# A minibinder for a Uma2 family endonuclease

A leucine sits just past the end of a short helix, with glutamates on either side: a greasy foothold amid negative charge. It marks the binding site on our target, a Uma2 family endonuclease from an Anaerolineae bacterium.

Target: MAIQQKITAAEFWEISQLAENRDRPLELINGEIEEMASNPRASKQAMNLGRHILNYLDNNDIGHITGEAGGYIMDDDNTFAPDVAFISYLRQRELPKTGFNPIQPDLAAEFVSPSDLKDPKRRIFKKLETYQALRVPLVWYFYPERQEVEIYRPDQPTETLGIDGVLNGGDVLPGFSLPIKQIFKS

Starting binder: SSRKELLERVEETLQRQNPGMSFQEALRELAAFFLMLRRANARTPEGMRRAAEELLRRVRRRRARR

Folding the sequences together gives this model.
């Protein structure tokens, strides 16, 4: 059994700043450094979602959206780069010019790939546990193979929407509405 | 910083001295290095260099037994 070495967010930041590591998709999950695999289909679908949220923000300038390269310090053991994330100006007016965002997002969206479903470490679902434990206001888990999205809000049962459903921004993105089929179109 | 420079040297040396070491293996050893620094309370440049030498020695020994 491999020795598990738990490092802090500060230590992870130091490692991630090293020249050889700087351009790699690293995350800190329960104190362990993980390099996340690239997935072009998930990236395309995340861009579709991001485009619609950006269009909404053009007329509702209430916060920042980031893609997969933007890391967020969730807590001392966890630093994530969600496929799409949003943080309101009410919580943070400016994104940092360098480094990871110092606080967690208001919305985190993840696209679950076939390789994620086969991952023996179940890393993307460990991230979900952390999102829930930290009470992130809105979390979207997209399952492209099933054409479904799971919606997580604190103290509410999980809502599942299929291809004919409409994704709602709730209190986090007031008035945001997006038919699920527009996210999954190939 | 001198700490960042030491870390870069450790990462490079791990890979150079241990042919076949993957990138992920090197990252795990860097994580172990931080634990070693904390346990030794190594705050001085000399203390950190000593810890780095010990890490590199342990890794070579462990991999030589394979």
């Amino acid at each position: 059994m491999a020795i598990q070495q738990k490092i802090t967010a500060a230590e992870f930041w130091e490692i991630s700043q090293l020249a050889e590591n700087r351009d790699r998709p690293l995350e800190l999950i329960n104190g362990e450094i993980e390099e996340m695999a690239s997935n072009p289909r998930a990236s395309k679908q995340a861009m579709n979602l991001g485009r619609h949220i950006l269009n909404y923000l053009d007329n509702n300038d209430i916060g920042h959206i980031t893609g997969e390269a933007g890391g967020y310090i969730m807590d001392d053991d966890n630093t994530f780069a969600p496929d799409v994330a949003f943080i309101s100006y009410l919580r943070q007016r400016e994104l940092p010019k360098t480094g990871f965002n110092p606080i967690q997002p208001d919305l985190a969206a993840e696209f679950v790939s076939p390789s994620d479903l086969k991952d023996p470490k179940r890393r993307i679902f460990k991230k979900l546990e952390t999102y829930q434990a930290l009470r992130v206001p809105l979390v979207w888990y997209f399952y492209p193979e099933r054409q479904e999205v799971e919606i997580y809000r604190p103290d509410q049962p999980t809502e599942t929407l299929g291809i004919d459903g409409v994704l709602n921004g709730g209190d986090v993105l007031p008035g945001f509405s997006l038919p699920i089929k527009q996210i999954f179109k190939s | 910083s001198s700490r960042k420079e030491l870390l870069e040297r450790v990462e490079e040396t791990l890979q150079r001295q241990n042919p076949g070491m993957s990138f992920q293996e090197a990252l795990r050893e860097l994580a172990a290095f931080f634990l070693m620094l904390r346990r030794a309370n190594a705050r001085t440049p000399e203390g950190m260099r000593r810890a780095a030498e010990e890490l590199l020695r342990r890794v070579r020994r462990r991999r030589a037994r394979r």

That leucine is the target's L18. The 66-residue binder began with its first helix against L18 and its neighbours, and its second across target residues including I15 and L26. All structures and outcomes here were computed, and none was tested at the bench.

## F34L

We began on the binder's second helix, where F34 rested against target E11, E14 and I15. Leucine was predicted to boost binding, and this became the best design so far. L34 kept E11 and I15 but left E14, while binder R38 settled against target E11. The smaller hydrophobic side chain probably fitted more comfortably.

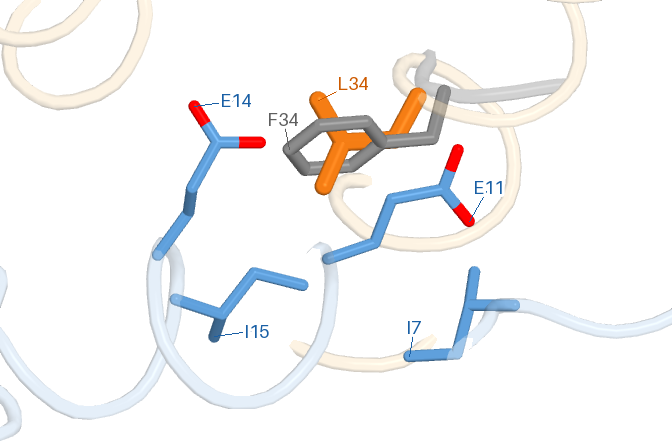
F34L, with the old side chain in gray, the new one in orange, and target I7, E11, E14 and I15 in blue. Here and below, any dashes link polar atoms that lie close in one sampled model; the text follows the consensus of the predictions, so the two can differ.

## E11S

The binder's own E11, on the first helix, hydrogen-bonded to target N21 and lay against the like-charged E20. With serine, predicted binding was weaker. S11 hydrogen-bonded to E20 instead, and binder E8 lost its bond to the target's A19 backbone. Reaching N21 may have mattered more than relieving repulsion.

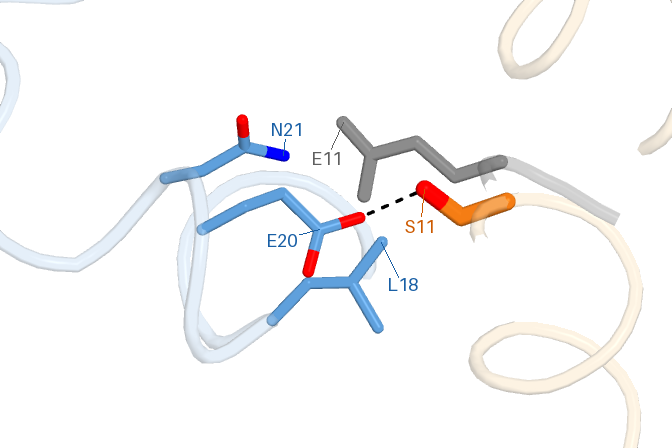
E11S beside target L18, E20 and N21.

## L27F

On the second helix, binder L27 touched target L26. Predicted affinity fell sharply with phenylalanine. The ring added target N21 and I33, but binder F23 lost N21 and binder Q15 lost its hydrogen bond to E20. The extra bulk seems to have displaced its neighbours.

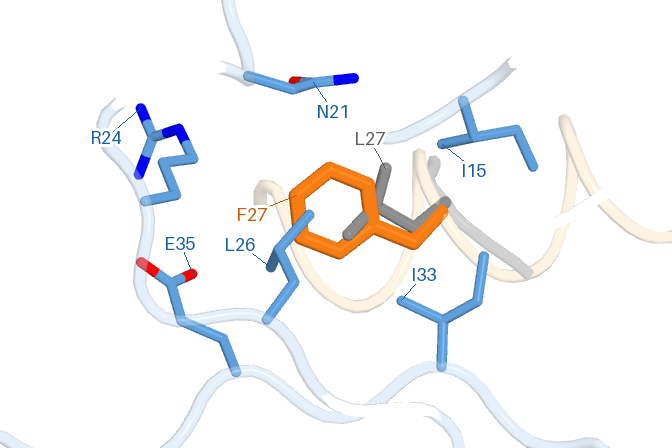
L27F among target N21, L26 and I33.

## N41G

Binder N41 sat in a loop, without lasting target contact. Glycine left predicted binding essentially unchanged and was not kept. It made no steady contact either, so there was presumably little to gain or lose.

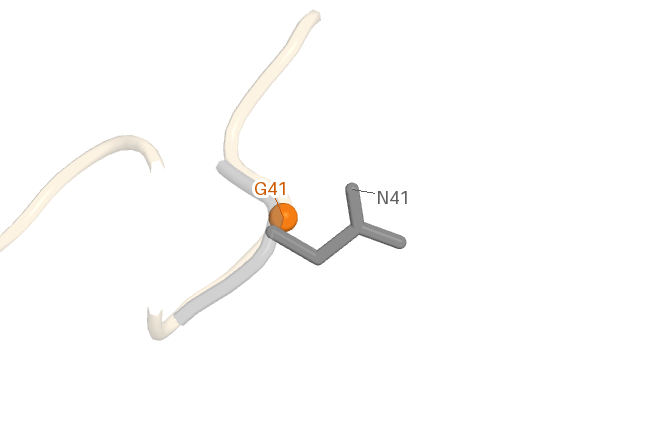
N41G, with no target residue close enough to draw.

## L7F/L27V

This candidate changed a leucine on each binding helix: L7, against target L18, and L27, against target L26. It was predicted to bind worse. F7 still touched L18, V27 traded L26 for I33, and binder R38 no longer nestled against target E11. Either size change could have disturbed the fit.

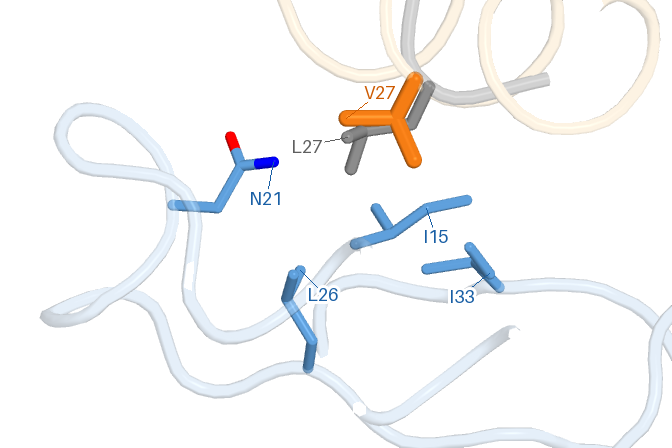
L27V near target L26 and I33.

## E8R/A31R

Binder E8, on the first helix, touched target L18 and hydrogen-bonded to the A19 backbone; A31, on the second, met target I7. The two arginines were predicted to diminish binding greatly. No reliable binding arrangement emerged. Losing the backbone bond or crowding I7 could explain this, but neither mutation was tried alone.

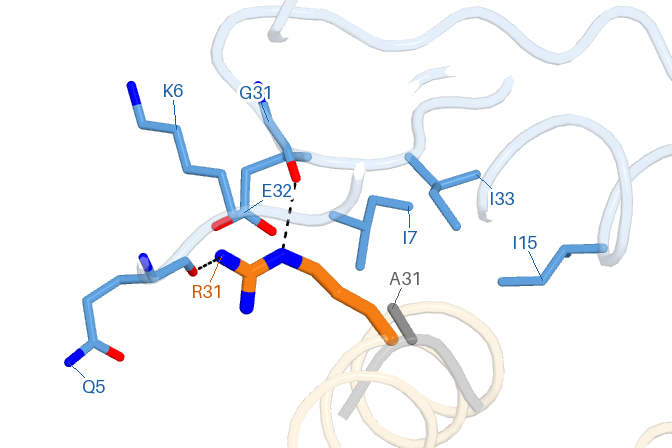
A31R near target Q5, I7 and I15.

## L34E

We returned to binder L34, nestled against target E11 and I15. Glutamate made predicted binding far weaker. The binder could no longer be placed with confidence, plausibly because a negative charge now faced a hydrophobic isoleucine and an acidic helix.

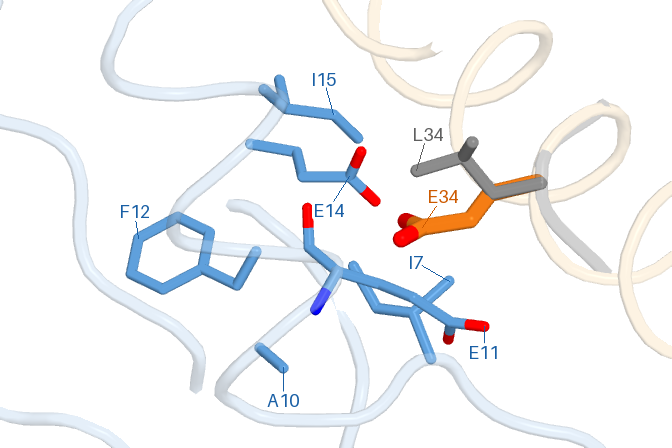
L34E laid onto the earlier design's pose, near target E11, E14 and I15.

## L27Y/L35P

Both mutations lay in the binder's second helix, where L27 met target L26 and L35 met Q5 and I7. Predicted affinity fell steeply. Y27 added target N21, I33 and a hydrogen bond to E35, while P35 kept its predecessor's partners. Yet binder Q15 and F23 lost E20 and N21 respectively, as with L27F. Ring bulk may again have interfered, though proline could also have strained the helix.

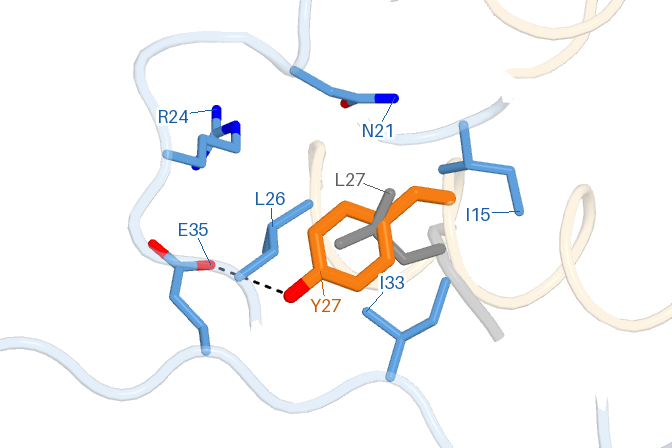
L27Y among target N21, L26, I33 and E35.

## R3H/E11L

On the first helix, binder R3 formed a salt bridge with target E14, and binder E11 touched E20 and bonded to N21. This candidate was predicted to bind much worse. H3 only grazed E14, and L11 touched E20 without bonding to N21. Either lost polar link, or both, may have been responsible.

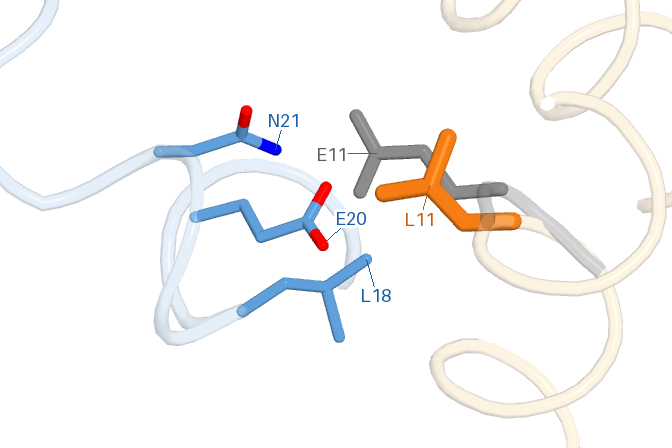
E11L beside target L18, E20 and N21.

## Q24V

From the second helix, binder Q24 hydrogen-bonded to the backbone of target I33 and E35. Valine was predicted to weaken binding. It held no steady contact, probably lacking both the reach and the amide needed to engage that strand.

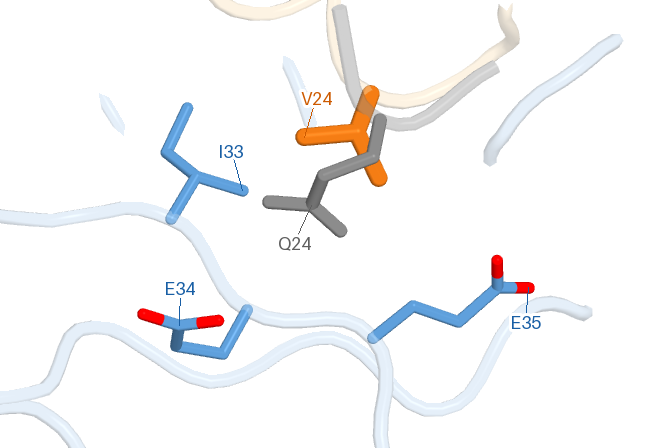
Q24V opposite target I33, E34 and E35.

## F23Y

Next door, binder F23 lay against target N21, R24 and E35. With tyrosine, predicted affinity held about level, and the mutation was not adopted. Y23 kept those partners, added E20 and hydrogen-bonded to N21, so the extra contacts brought no evident benefit.

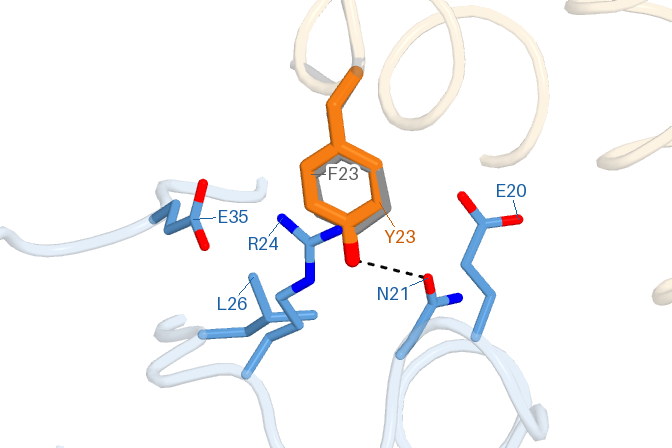
F23Y among target E20, N21, R24 and E35.

## R38Y

Farther along the second helix, binder R38 lay against target E11, formed a salt bridge with it and hydrogen-bonded to the K6 backbone. Tyrosine was predicted to diminish binding severely. No dependable placement was found, perhaps because a neutral ring could not reproduce arginine's charged links.

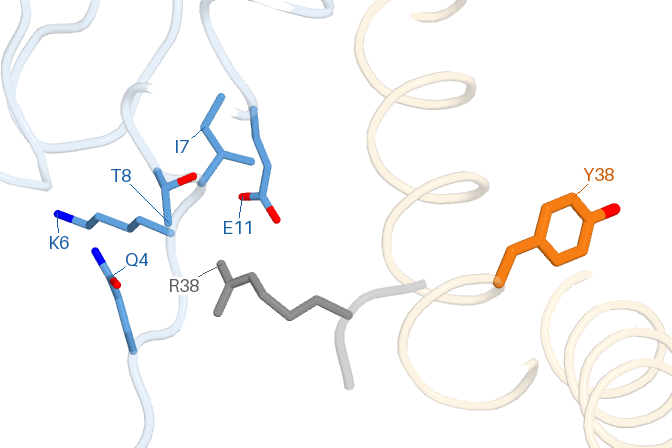
R38Y laid onto the earlier design's pose, near target K6 and E11.

## L7H/L30N

Binder L7, on the first helix, covered target L18, while L30, on the second, covered I15. Together, the mutations made predicted binding much weaker. The complex had no trustworthy arrangement. Polar side chains likely suited these greasy partners poorly, although their separate effects remained unknown.

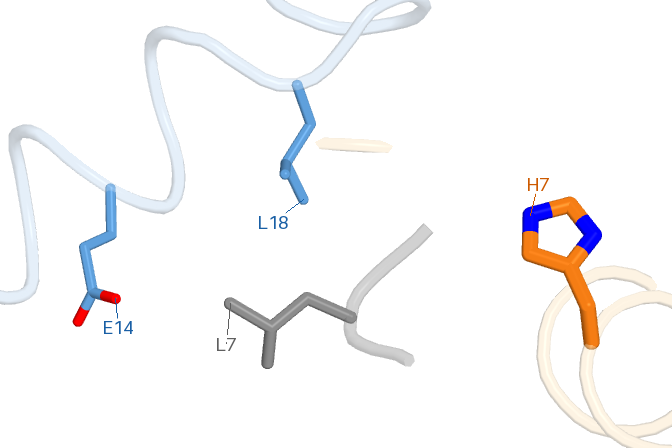
L7H laid onto the earlier design's pose, near target E14 and L18.

## R38S

Here serine replaced binder R38, the partner of target E11 and the K6 backbone. Predicted affinity dropped a long way. S38 merely brushed E11, and a new hydrogen bond from binder Q24 to target E34 did not compensate. With both a large and a small neutral replacement faring badly, arginine's charge and reach appeared to matter.

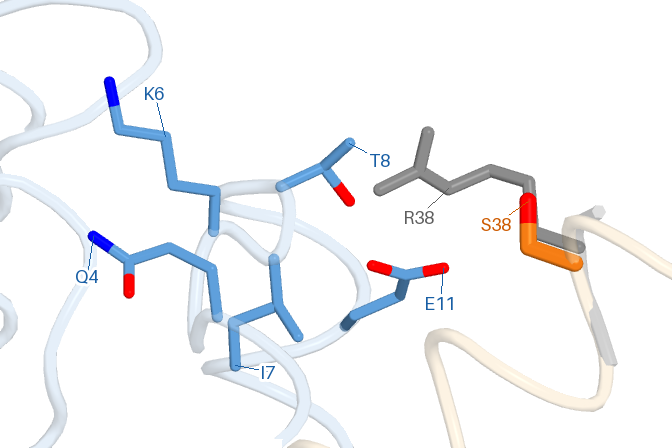
R38S near target K6 and E11.

## F23H/L35V

On the second helix, binder F23 touched target N21, R24 and E35, and L35 touched Q5 and I7. The pair was predicted to strengthen binding and became the best design so far. H23 hydrogen-bonded to N21 and R24 and lay against R24, V35 retained only Q5, and binder Q15 lost its bond to E20. A compact polar ring may have suited this polar loop, but valine could also have contributed.

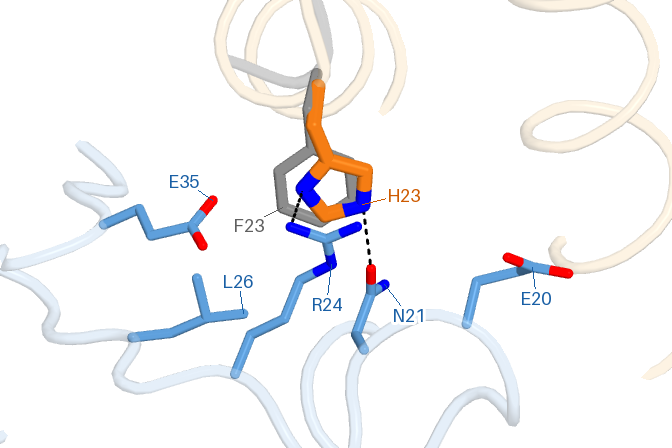
F23H beside target N21, R24 and E35.

## A32G/R62E

Binder A32, on the second helix, only skimmed target Q5, and R62, on the third, had no regular partner. Predicted binding stayed about the same, and neither mutation was retained. Neither new residue made steady contact, consistent with positions outside the working interface.

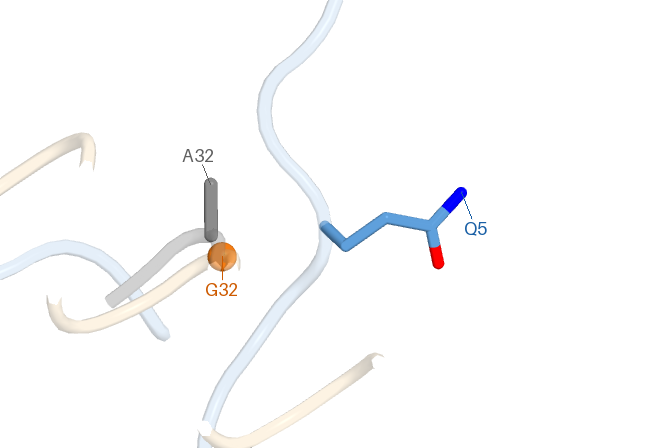
A32G near target Q5.

## What this target wants

The best design overall carried F23H/F34L/L35V. It was predicted to bind far better than the start, with a confidently modelled interface.

Final binder: SSRKELLERVEETLQRQNPGMSHQEALRELAAFLVMLRRANARTPEGMRRAAEELLRRVRRRRARR

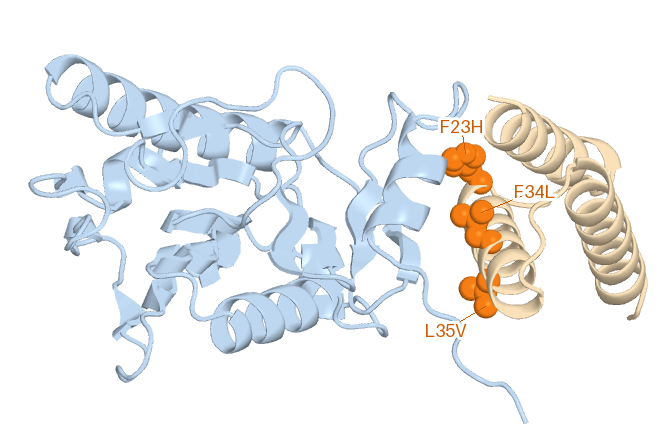
The final complex, with the target pale blue, the binder pale orange and the side chains that differ from the start as orange spheres.

The predictions favor moderate-sized hydrophobic side chains at the centre: leucine at binder 34 against target I15, and at binder 27 against L26. They also favor keeping binder L7 against target L18, L30 against I15 and a small A31 against I7, although these were changed only in paired mutations.

Around that centre, they favor polar side chains that reach specific partners: binder R38 to target E11 and the K6 backbone, Q24 to the I33 backbone, and binder E11 to N21. Paired mutations more tentatively support binder R3 to target E14 and E8 to the A19 backbone. Histidine at binder 23 and valine at 35 are favored as a pair.

The changes to avoid, by these predictions, are aromatic bulk at binder 27, negative charge at 34, loss of arginine at 38, and short side chains at 11 and 24 that cannot reach their hydrogen-bond partners.